Client: The target is the Sigma D regulator from Oceanospirillales.

Target sequence: MLEKCNSAKERWGGVHKMIDGWLNERQQLIVQFCNLTASRPLDPDAAPLAEQLQGFCQVMMDYCSAGHFEIYEQLVAEAREFDDGGVEYASAVVPKLDALTGKCVDFNDRYDGSCTLEQLGKLPADLSLLGEILEERFQLEDQLIERLHTIHRETVTD

Starting nanobody, numbered sequentially along the chain: QVQLQESGGGLVAAGGSLRLSCAASGNSISKYIVGWYRQAPGKERELVASIFRSGRANYADSVKGRFTISRDNAKNTVYLAMASLKPEDTAVYYCAALGKSYYDRPPSDPETYDYWGQGTQVTVSS

In silico complex, binder last:
Amino acid sequence: MLEKCNSAKERWGGVHKMIDGWLNERQQLIVQFCNLTASRPLDPDAAPLAEQLQGFCQVMMDYCSAGHFEIYEQLVAEAREFDDGGVEYASAVVPKLDALTGKCVDFNDRYDGSCTLEQLGKLPADLSLLGEILEERFQLEDQLIERLHTIHRETVTD
Amino acid sequence: QVQLQESGGGLVAAGGSLRLSCAASGNSISKYIVGWYRQAPGKERELVASIFRSGRANYADSVKGRFTISRDNAKNTVYLAMASLKPEDTAVYYCAALGKSYYDRPPSDPETYDYWGQGTQVTVSS
């Protein structure tokens, strides 16, 4: 009895640490996004725009991939264990996150690598749209974490 | 186009510590996702730890709390600090790197990685 409660607490805590690491990566992504929107012409000694853009795309795709390959699977597995409607909730949300990832991939394909001057001229508008995509993504992810993981904290700690 | 060279393997008593190094040349290691894999005799290669370009790290359940992956961009090197070593940790340890921004396989799949080191032997005696 007590060992089962401790095991569940340890399992929940392990998933929570994984989510915390992921959300820290999100913060790095947000910082790099803000730097891209503010980089012109604020610092002539900053890394070339192409390097900044490549670095941003790399972290963005690391973040999205972690969601799909690691985080969502862990959240669904936890929701299935608690059997409280979370799996059904995830089945409605994850496809929306998949669609938003596709838009992030589209941005990555345009800007991860050499760009023409014409393409770089579109960057401010493309960043504005990407900001909206990321904001929607983060809102859905936060709701998914709350519904599938955070609400279980008191259940496993009591 | 990166070349990877592991070092730091050897024989260590159970409960001991060891630090592996994965030195990169030909490109900056900061551009790569880096994974440490291990392969015991007769077993498949398995992911031990990975470090993403953001610095986020993941660990296999069997090593969580005992191993730490880190990156030193100034030395162009990724480290695997191993503590509380067990005989079950005995294996050849490999580092691997992925340079693409987008990848369609999980980092736990060894086919995800494009570049591999030669491996370094770690032997934990009981």
């Amino acid at each position: 009895m007590l060992e089962k409660c401790n095991s569940a607490k340890e399992r929940w805590g392990g998933v929570h640490k994984m989510i915390d690491g992921w959300l820290n990566e999100r913060q790095q992504l947000i910082v790099q996004f803000c730097n891209l929107t503010a980089s012109r012409p604020l610092d002539p000694d900053a890394a070339p725009l192409a390097e900044q853009l490549q670095g941003f795309c790399q972290v963005m795709m690391d973040y999205c991939s972690a969601g799909h390959f690691e985080i969502y699977e862990q959240l669904v597995a936890e929701a299935r264990e608690f059997d409280d409607g979370g799996v059904e909730y995830a089945s409605a949300v994850v496809p929306k996150l998949d669609a938003l990832t596709g838009k992030c991939v589209d941005f990555n394909d345009r800007y991860d690598g050499s760009c023409t001057l014409e393409q770089l001229g579109k960057l401010p508008a493309d960043l504005s749209l990407l900001g909206e995509i990321l904001e929607e993504r983060f809102q859905l992810e936060d709701q998914l974490i709350e519904r599938l993981h955070t609400i279980h904290r008191e259940t496993v700690t009591d | 186009q990166v070349q990877l060279q592991e070092s730091g393997g050897g024989l260590v008593a159970a409960g001991g510590s060891l630090r592996l190094s994965c030195a990169a040349s030909g490109n900056s290691i900061s551009k790569y996702i880096v994974g440490w894999y291990r392969q015991a005799p007769g077993k498949e290669r398995e992911l031990v730890a990975s470090i993403f370009r953001s610095g986020r790290a993941n660990y296999a359940d069997s090593v969580k709390g005992r191993f730490t992956i880190s990156r030193d961009n100034a030395k162009n090197t990724v480290y695997l600090a191993m503590a509380s070593l067990k005989p079950e940790d005995t294996a050849v340890y490999y580092c691997a790197a992925l340079g693409k921004s987008y990848y369609d396989r999980p980092p736990s799949d060894p086919e995800t990685y494009d570049y591999w080191g030669q491996g370094t032997q770690v032997t934990v005696s009981s």

Consultant: All structures and binding effects here are computational predictions, with no experimental measurements behind them.

Client: The first step is Ile33Asn, in the binder's CDR1. What happens?

Consultant: Predicted affinity is higher. Ile33 rests against the target's Asp62, whereas Asn33 hydrogen-bonds to it, and an amide probably suits that carboxylate better than a hydrocarbon does. The binder's Arg53 also gains contacts with target Gln58 and Val59, and its Tyr103 with target Thr101. We keep Asn33.

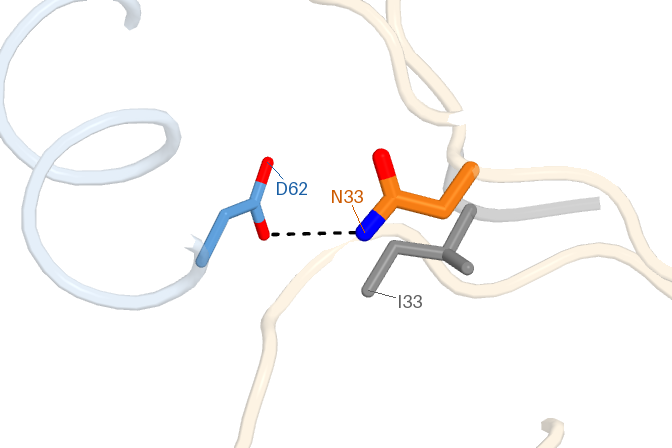
Ile33Asn beside target Asp62, with the old side chain gray, the new one orange and target residues blue. Each close-up shows one of several predicted models, with close polar atoms joined by dashes; the text counts only contacts that most of the models share.

Client: What about Ser101Asp, in CDR3?

Consultant: It ranks far worse. The binder's Ser101 lies against target Met61 and hydrogen-bonds to Asp62, but the variant has no reliable docking. Replacing a hydroxyl with a negative charge beside Asp62 plausibly causes repulsion.

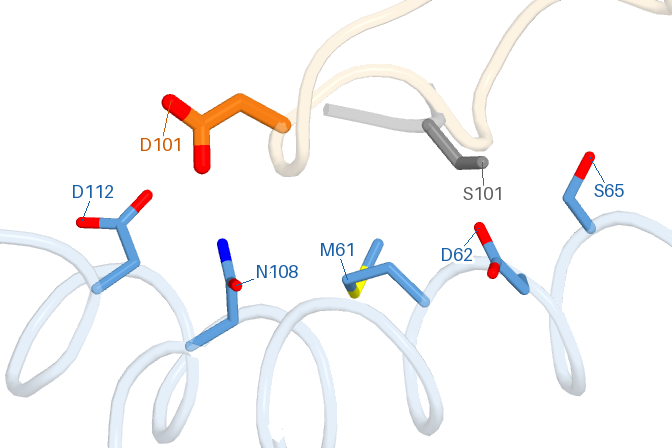
Ser101Asp overlaid on the earlier pose, with target Met61, Asp62, Ser65, Asn108 and Asp112.

Client: And Asn33Gln?

Consultant: Predicted affinity is much lower, and the binder's placement becomes uncertain. Glutamine keeps the amide but adds a carbon, so the hydrogen bond to target Asp62 may depend on asparagine's shorter reach.

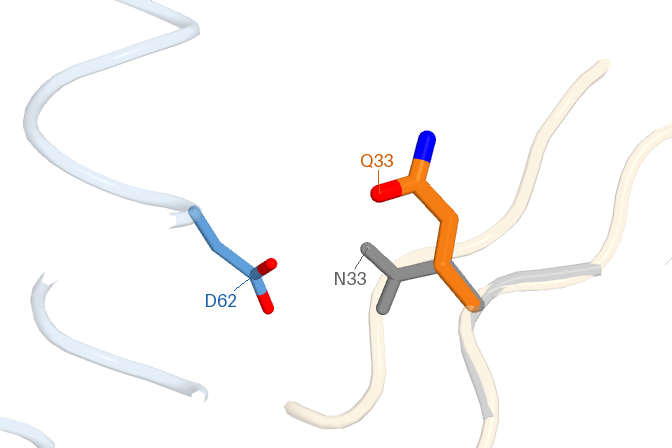
Asn33Gln overlaid on the earlier pose, with target Asp62.

Client: How do Lys31Tyr in CDR1 and Tyr103Lys in CDR3 fare together?

Consultant: The pair ranks far worse, with no dependable pose. Lys31 only grazes target Glu51 and Gln58, while Tyr103 sits against target Met61, Thr101 and Val105. A charge on that largely nonpolar patch could be costly, but the two substitutions cannot be judged separately.

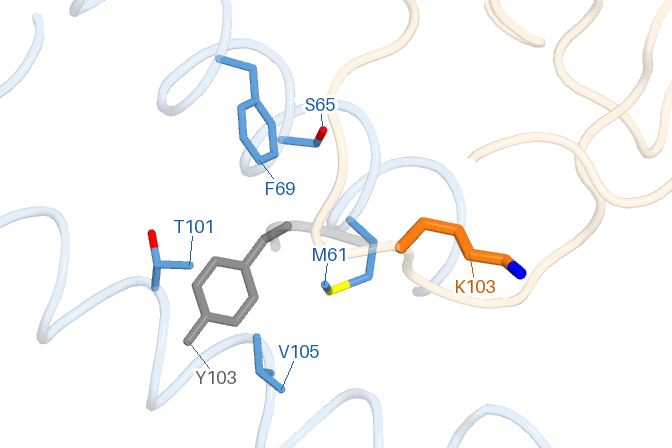
Tyr103Lys overlaid on the earlier pose, with target Met61, Ser65, Phe69, Thr101 and Val105.

Client: What does Asp104His do in CDR3?

Consultant: Predicted affinity is essentially unchanged. Either side chain just brushes target Phe69, so the position seems to contribute little. Asp104 stays.

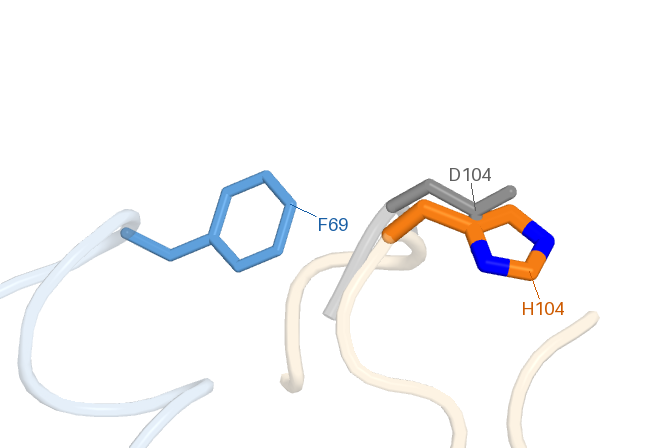
Asp104His near target Phe69.

Client: Suppose we combine Ser54Gly in CDR2 with Pro106Leu in CDR3.

Consultant: That ranks far worse than the best design so far and leaves the docking unresolved. Ser54 nestles against target Glu25 and hydrogen-bonds to it, with a backbone hydrogen bond to Gln28, while Pro106 leans on target Phe69. Glycine removes the hydroxyl, and both substitutions could loosen their loops, so either may be responsible.

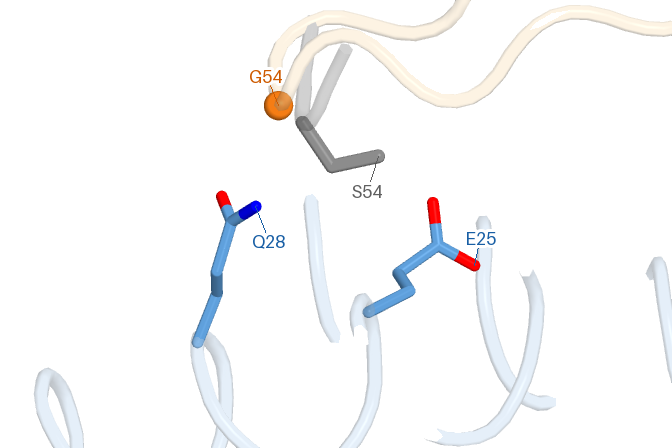
Ser54Gly overlaid on the earlier pose, with target Glu25 and Gln28.

Client: And Asn33His with Arg105Tyr in CDR3?

Consultant: Predicted affinity is much lower, and no convincing complex emerges. Asn33 hydrogen-bonds to target Asp62, whereas Arg105 only skims target Ser65 and Phe69. Given the glutamine result, I suspect the bulkier histidine, though this step does not isolate it.

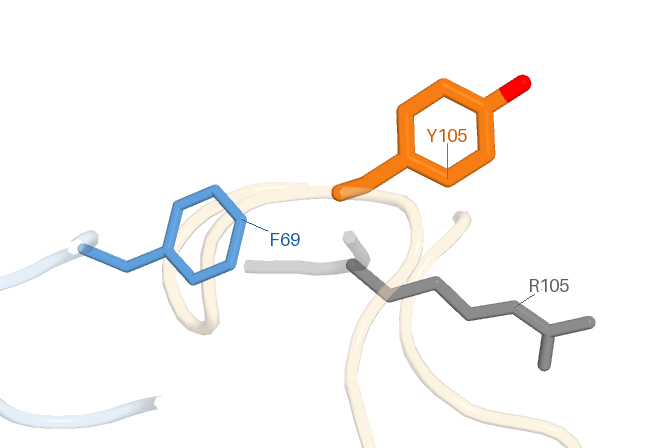
Arg105Tyr near target Phe69.

Client: What comes of Ser101Thr with Arg105Lys?

Consultant: This design ranks better. The binder's Thr101 preserves serine's contact with target Met61 and its hydrogen bond to Asp62, and now also fits against Asp62. Lys105, like arginine, stays at the fringe of target Ser65 and Phe69. Threonine's extra methyl may improve the fit, but the gain belongs to the pair, and both carry forward.

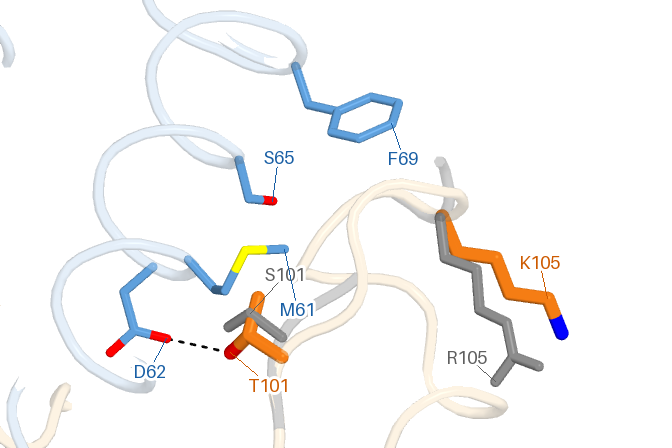
Ser101Thr and Arg105Lys, with target Met61, Asp62, Ser65 and Phe69.

Client: What if Asn33Ile restores the starting residue?

Consultant: It ranks far worse. Isoleucine cannot supply the side-chain hydrogen bond to target Asp62, which supports asparagine's value here. The pose also becomes unreliable, although the starting design docks with Ile33, and the contacts do not explain that difference.

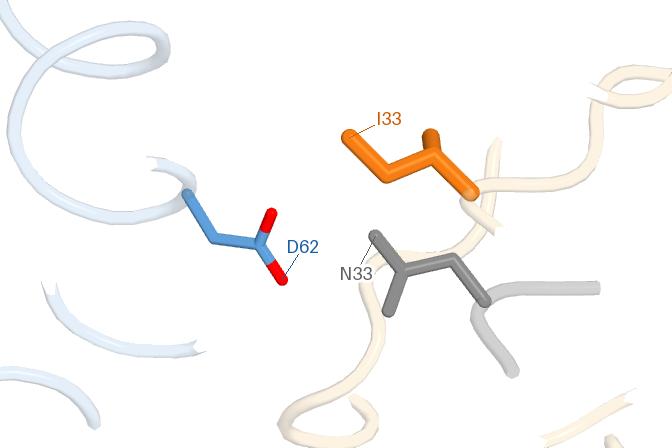
Asn33Ile beside target Asp62.

Client: How does Arg53Glu, in CDR2, turn out?

Consultant: Predicted affinity is much lower. Arg53 forms a salt bridge with target Asp62, hydrogen-bonds to Gln58 and lies along Gln58 and Val59. Glu53 retains only the packing against Gln58. The reversed charge likely turns attraction to Asp62 into repulsion.

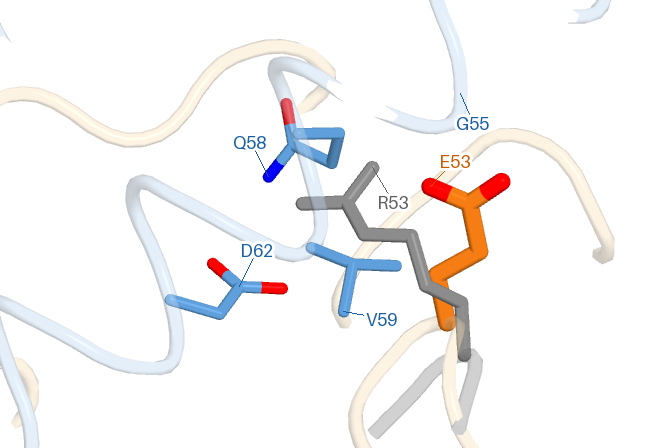
Arg53Glu with target Gly55, Gln58, Val59 and Asp62.

Client: And Tyr103Met?

Consultant: Here predicted affinity is higher. In the best design so far, Tyr103 contacts target His68, Thr101 and Val105. Met103 keeps His68 and Thr101, gives up Val105, and adds Met61, Cys64 and Ser65. A flexible, nonpolar chain probably settles between these helical residues more easily than a rigid ring. Met103 is retained.

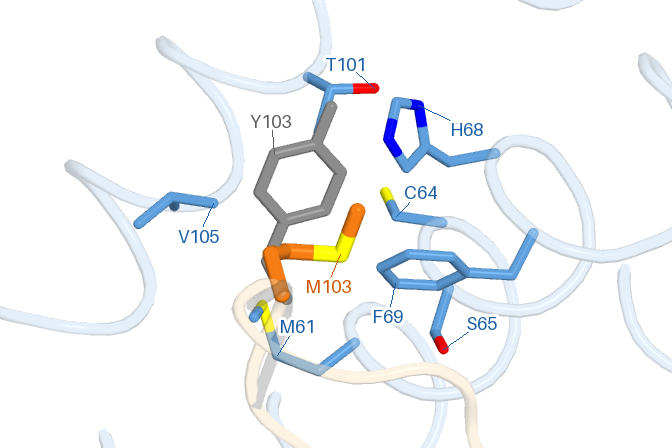
Tyr103Met among target Met61, Cys64, Ser65, His68, Phe69, Thr101 and Val105.

Client: What is the effect of Arg56Glu, in CDR2?

Consultant: The variant ranks far worse and has no trustworthy pose. Arg56 forms salt bridges with target Glu25 and Glu70 and rests against Gly21 and Glu25. A glutamate between those acids would be expected to repel both.

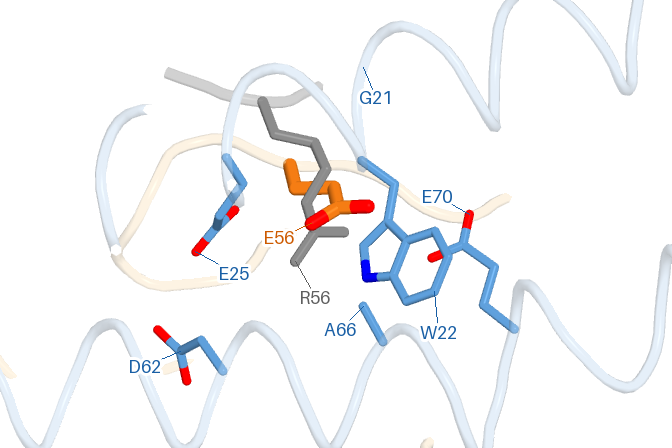
Arg56Glu with target Gly21, Trp22, Glu25, Asp62, Ala66 and Glu70.

Client: How about Tyr102Arg with Pro106Tyr, both in CDR3?

Consultant: They rank about level with the best design so far. Tyr102 lightly touches target Met61 and Ser65, while Arg102 makes no lasting contact. Tyr106 keeps proline's packing against target Phe69 and adds contact with Glu73, including a hydrogen bond. A gain may offset a loss, or both may matter little. Neither is adopted.

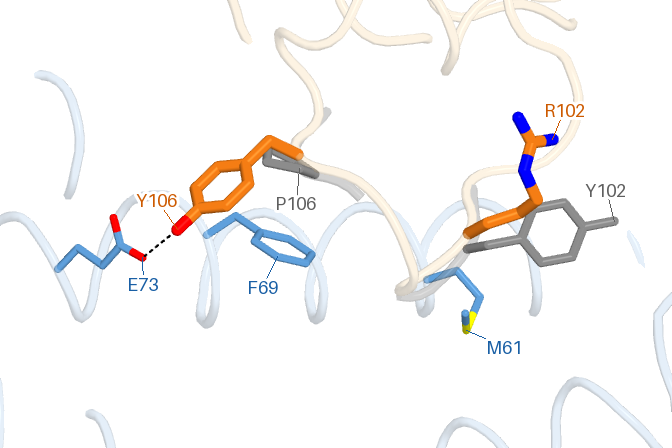
Pro106Tyr and Tyr102Arg, with target Met61, Phe69 and Glu73.

Client: And Tyr102His alone?

Consultant: Predicted affinity is much lower, and the docking is uncertain. Tyrosine's faint contacts with target Met61 and Ser65 do not account for this, especially as arginine is tolerated here alongside Tyr106.

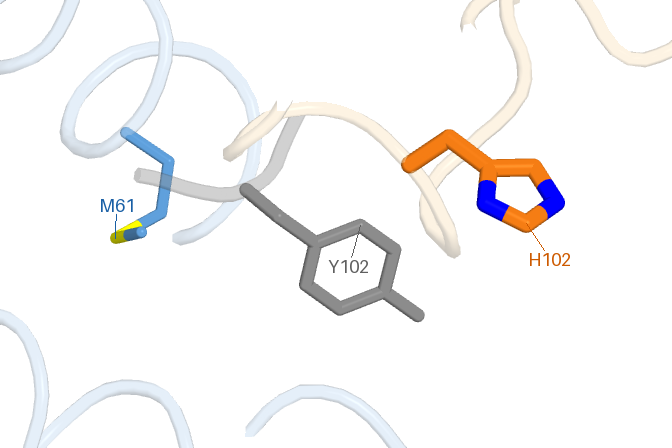
Tyr102His overlaid on the earlier pose, with target Met61.

Client: What happens with Arg53Pro and Asn58Arg, in CDR2?

Consultant: Together they rank far worse, without a settled pose. Proline cannot reproduce Arg53's salt bridge to target Asp62 or its hydrogen bond to Gln58, and may distort the loop. The binder's Asn58 hydrogen-bonds to target Glu70, where arginine has a suitable charge but might be too long. Their individual effects remain unknown.

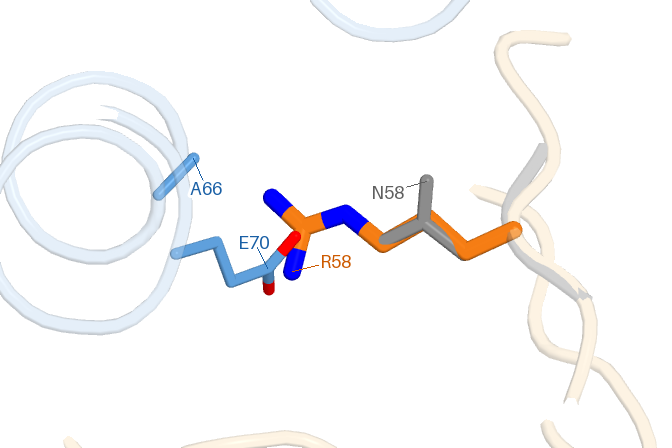
Asn58Arg overlaid on the earlier pose, with target Ala66 and Glu70.

Client: And Phe52Leu with Ser54Arg, in the same loop?

Consultant: Predicted affinity is much lower, with no reliable placement. Phe52 makes only glancing contact with target Glu25, Asp62 and Glu70, while Ser54 hydrogen-bonds to Glu25 and, through its backbone, Gln28. Arginine may crowd that spot, or the loop may need the phenylalanine ring for support.

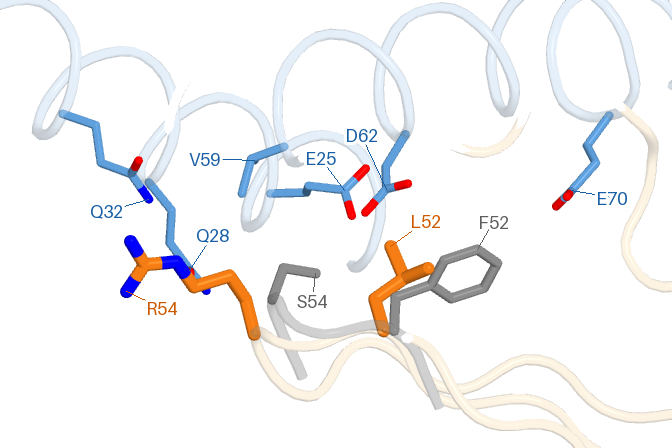
Ser54Arg and Phe52Leu overlaid on the earlier pose, with target Glu25, Gln28, Gln32, Val59, Asp62 and Glu70.

Client: What does Glu111Ser do in CDR3?

Consultant: The ranking is about the same. Neither side chain holds a contact with the target, and although the binder's Phe52 now lies against target Asp62, that brings no clear benefit. Glu111 stays.

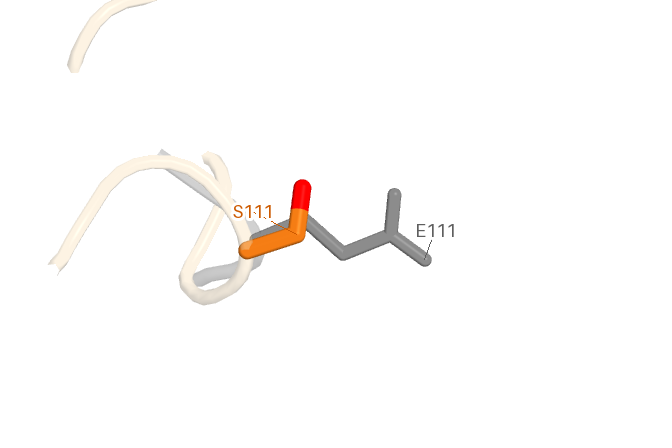
Glu111Ser, with no target residue near enough to be drawn.

Client: Which design is best overall?

Consultant: The one carrying Ile33Asn, Ser101Thr, Tyr103Met and Arg105Lys. It ranks far better than the start, and its interface is predicted with confidence.

Final sequence: QVQLQESGGGLVAAGGSLRLSCAASGNSISKYNVGWYRQAPGKERELVASIFRSGRANYADSVKGRFTISRDNAKNTVYLAMASLKPEDTAVYYCAALGKTYMDKPPSDPETYDYWGQGTQVTVSS

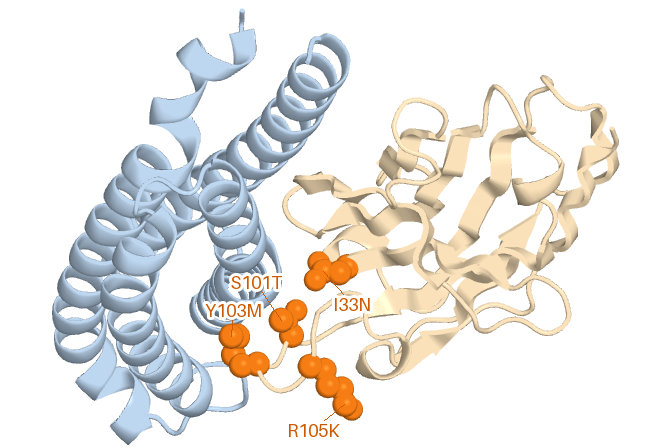
The whole final complex, with the target pale blue, the binder pale orange and side chains that differ from the start as orange spheres.

Client: So what does this target want from a binder?

Consultant: The predictions favor hydrogen-bond donors and positive charges facing its acidic helices. Target Asp62 is central, engaged by the binder's short amide at Asn33, hydroxyl at Thr101 and positive charge at Arg53, which also holds target Gln58. The binder's Arg56 bridges target Glu25 and Glu70, supported by the small, polar Ser54 and Asn58, while its Lys100 pairs with target Asp112.

Nonpolar contact completes the modelled interface. Flexible Met103 suits the patch around target Met61, Cys64 and His68, and the binder's Pro106 and Pro107 cover target Phe69.

The predictions argue against acidic residues at binder positions 53, 56 and 101, glutamine or isoleucine at 33, and histidine at 102. Replacing Ser54 also looks risky, though it is only changed in pairs. Positions 104 and 111 appear more forgiving, with no predicted gain from the substitutions tried.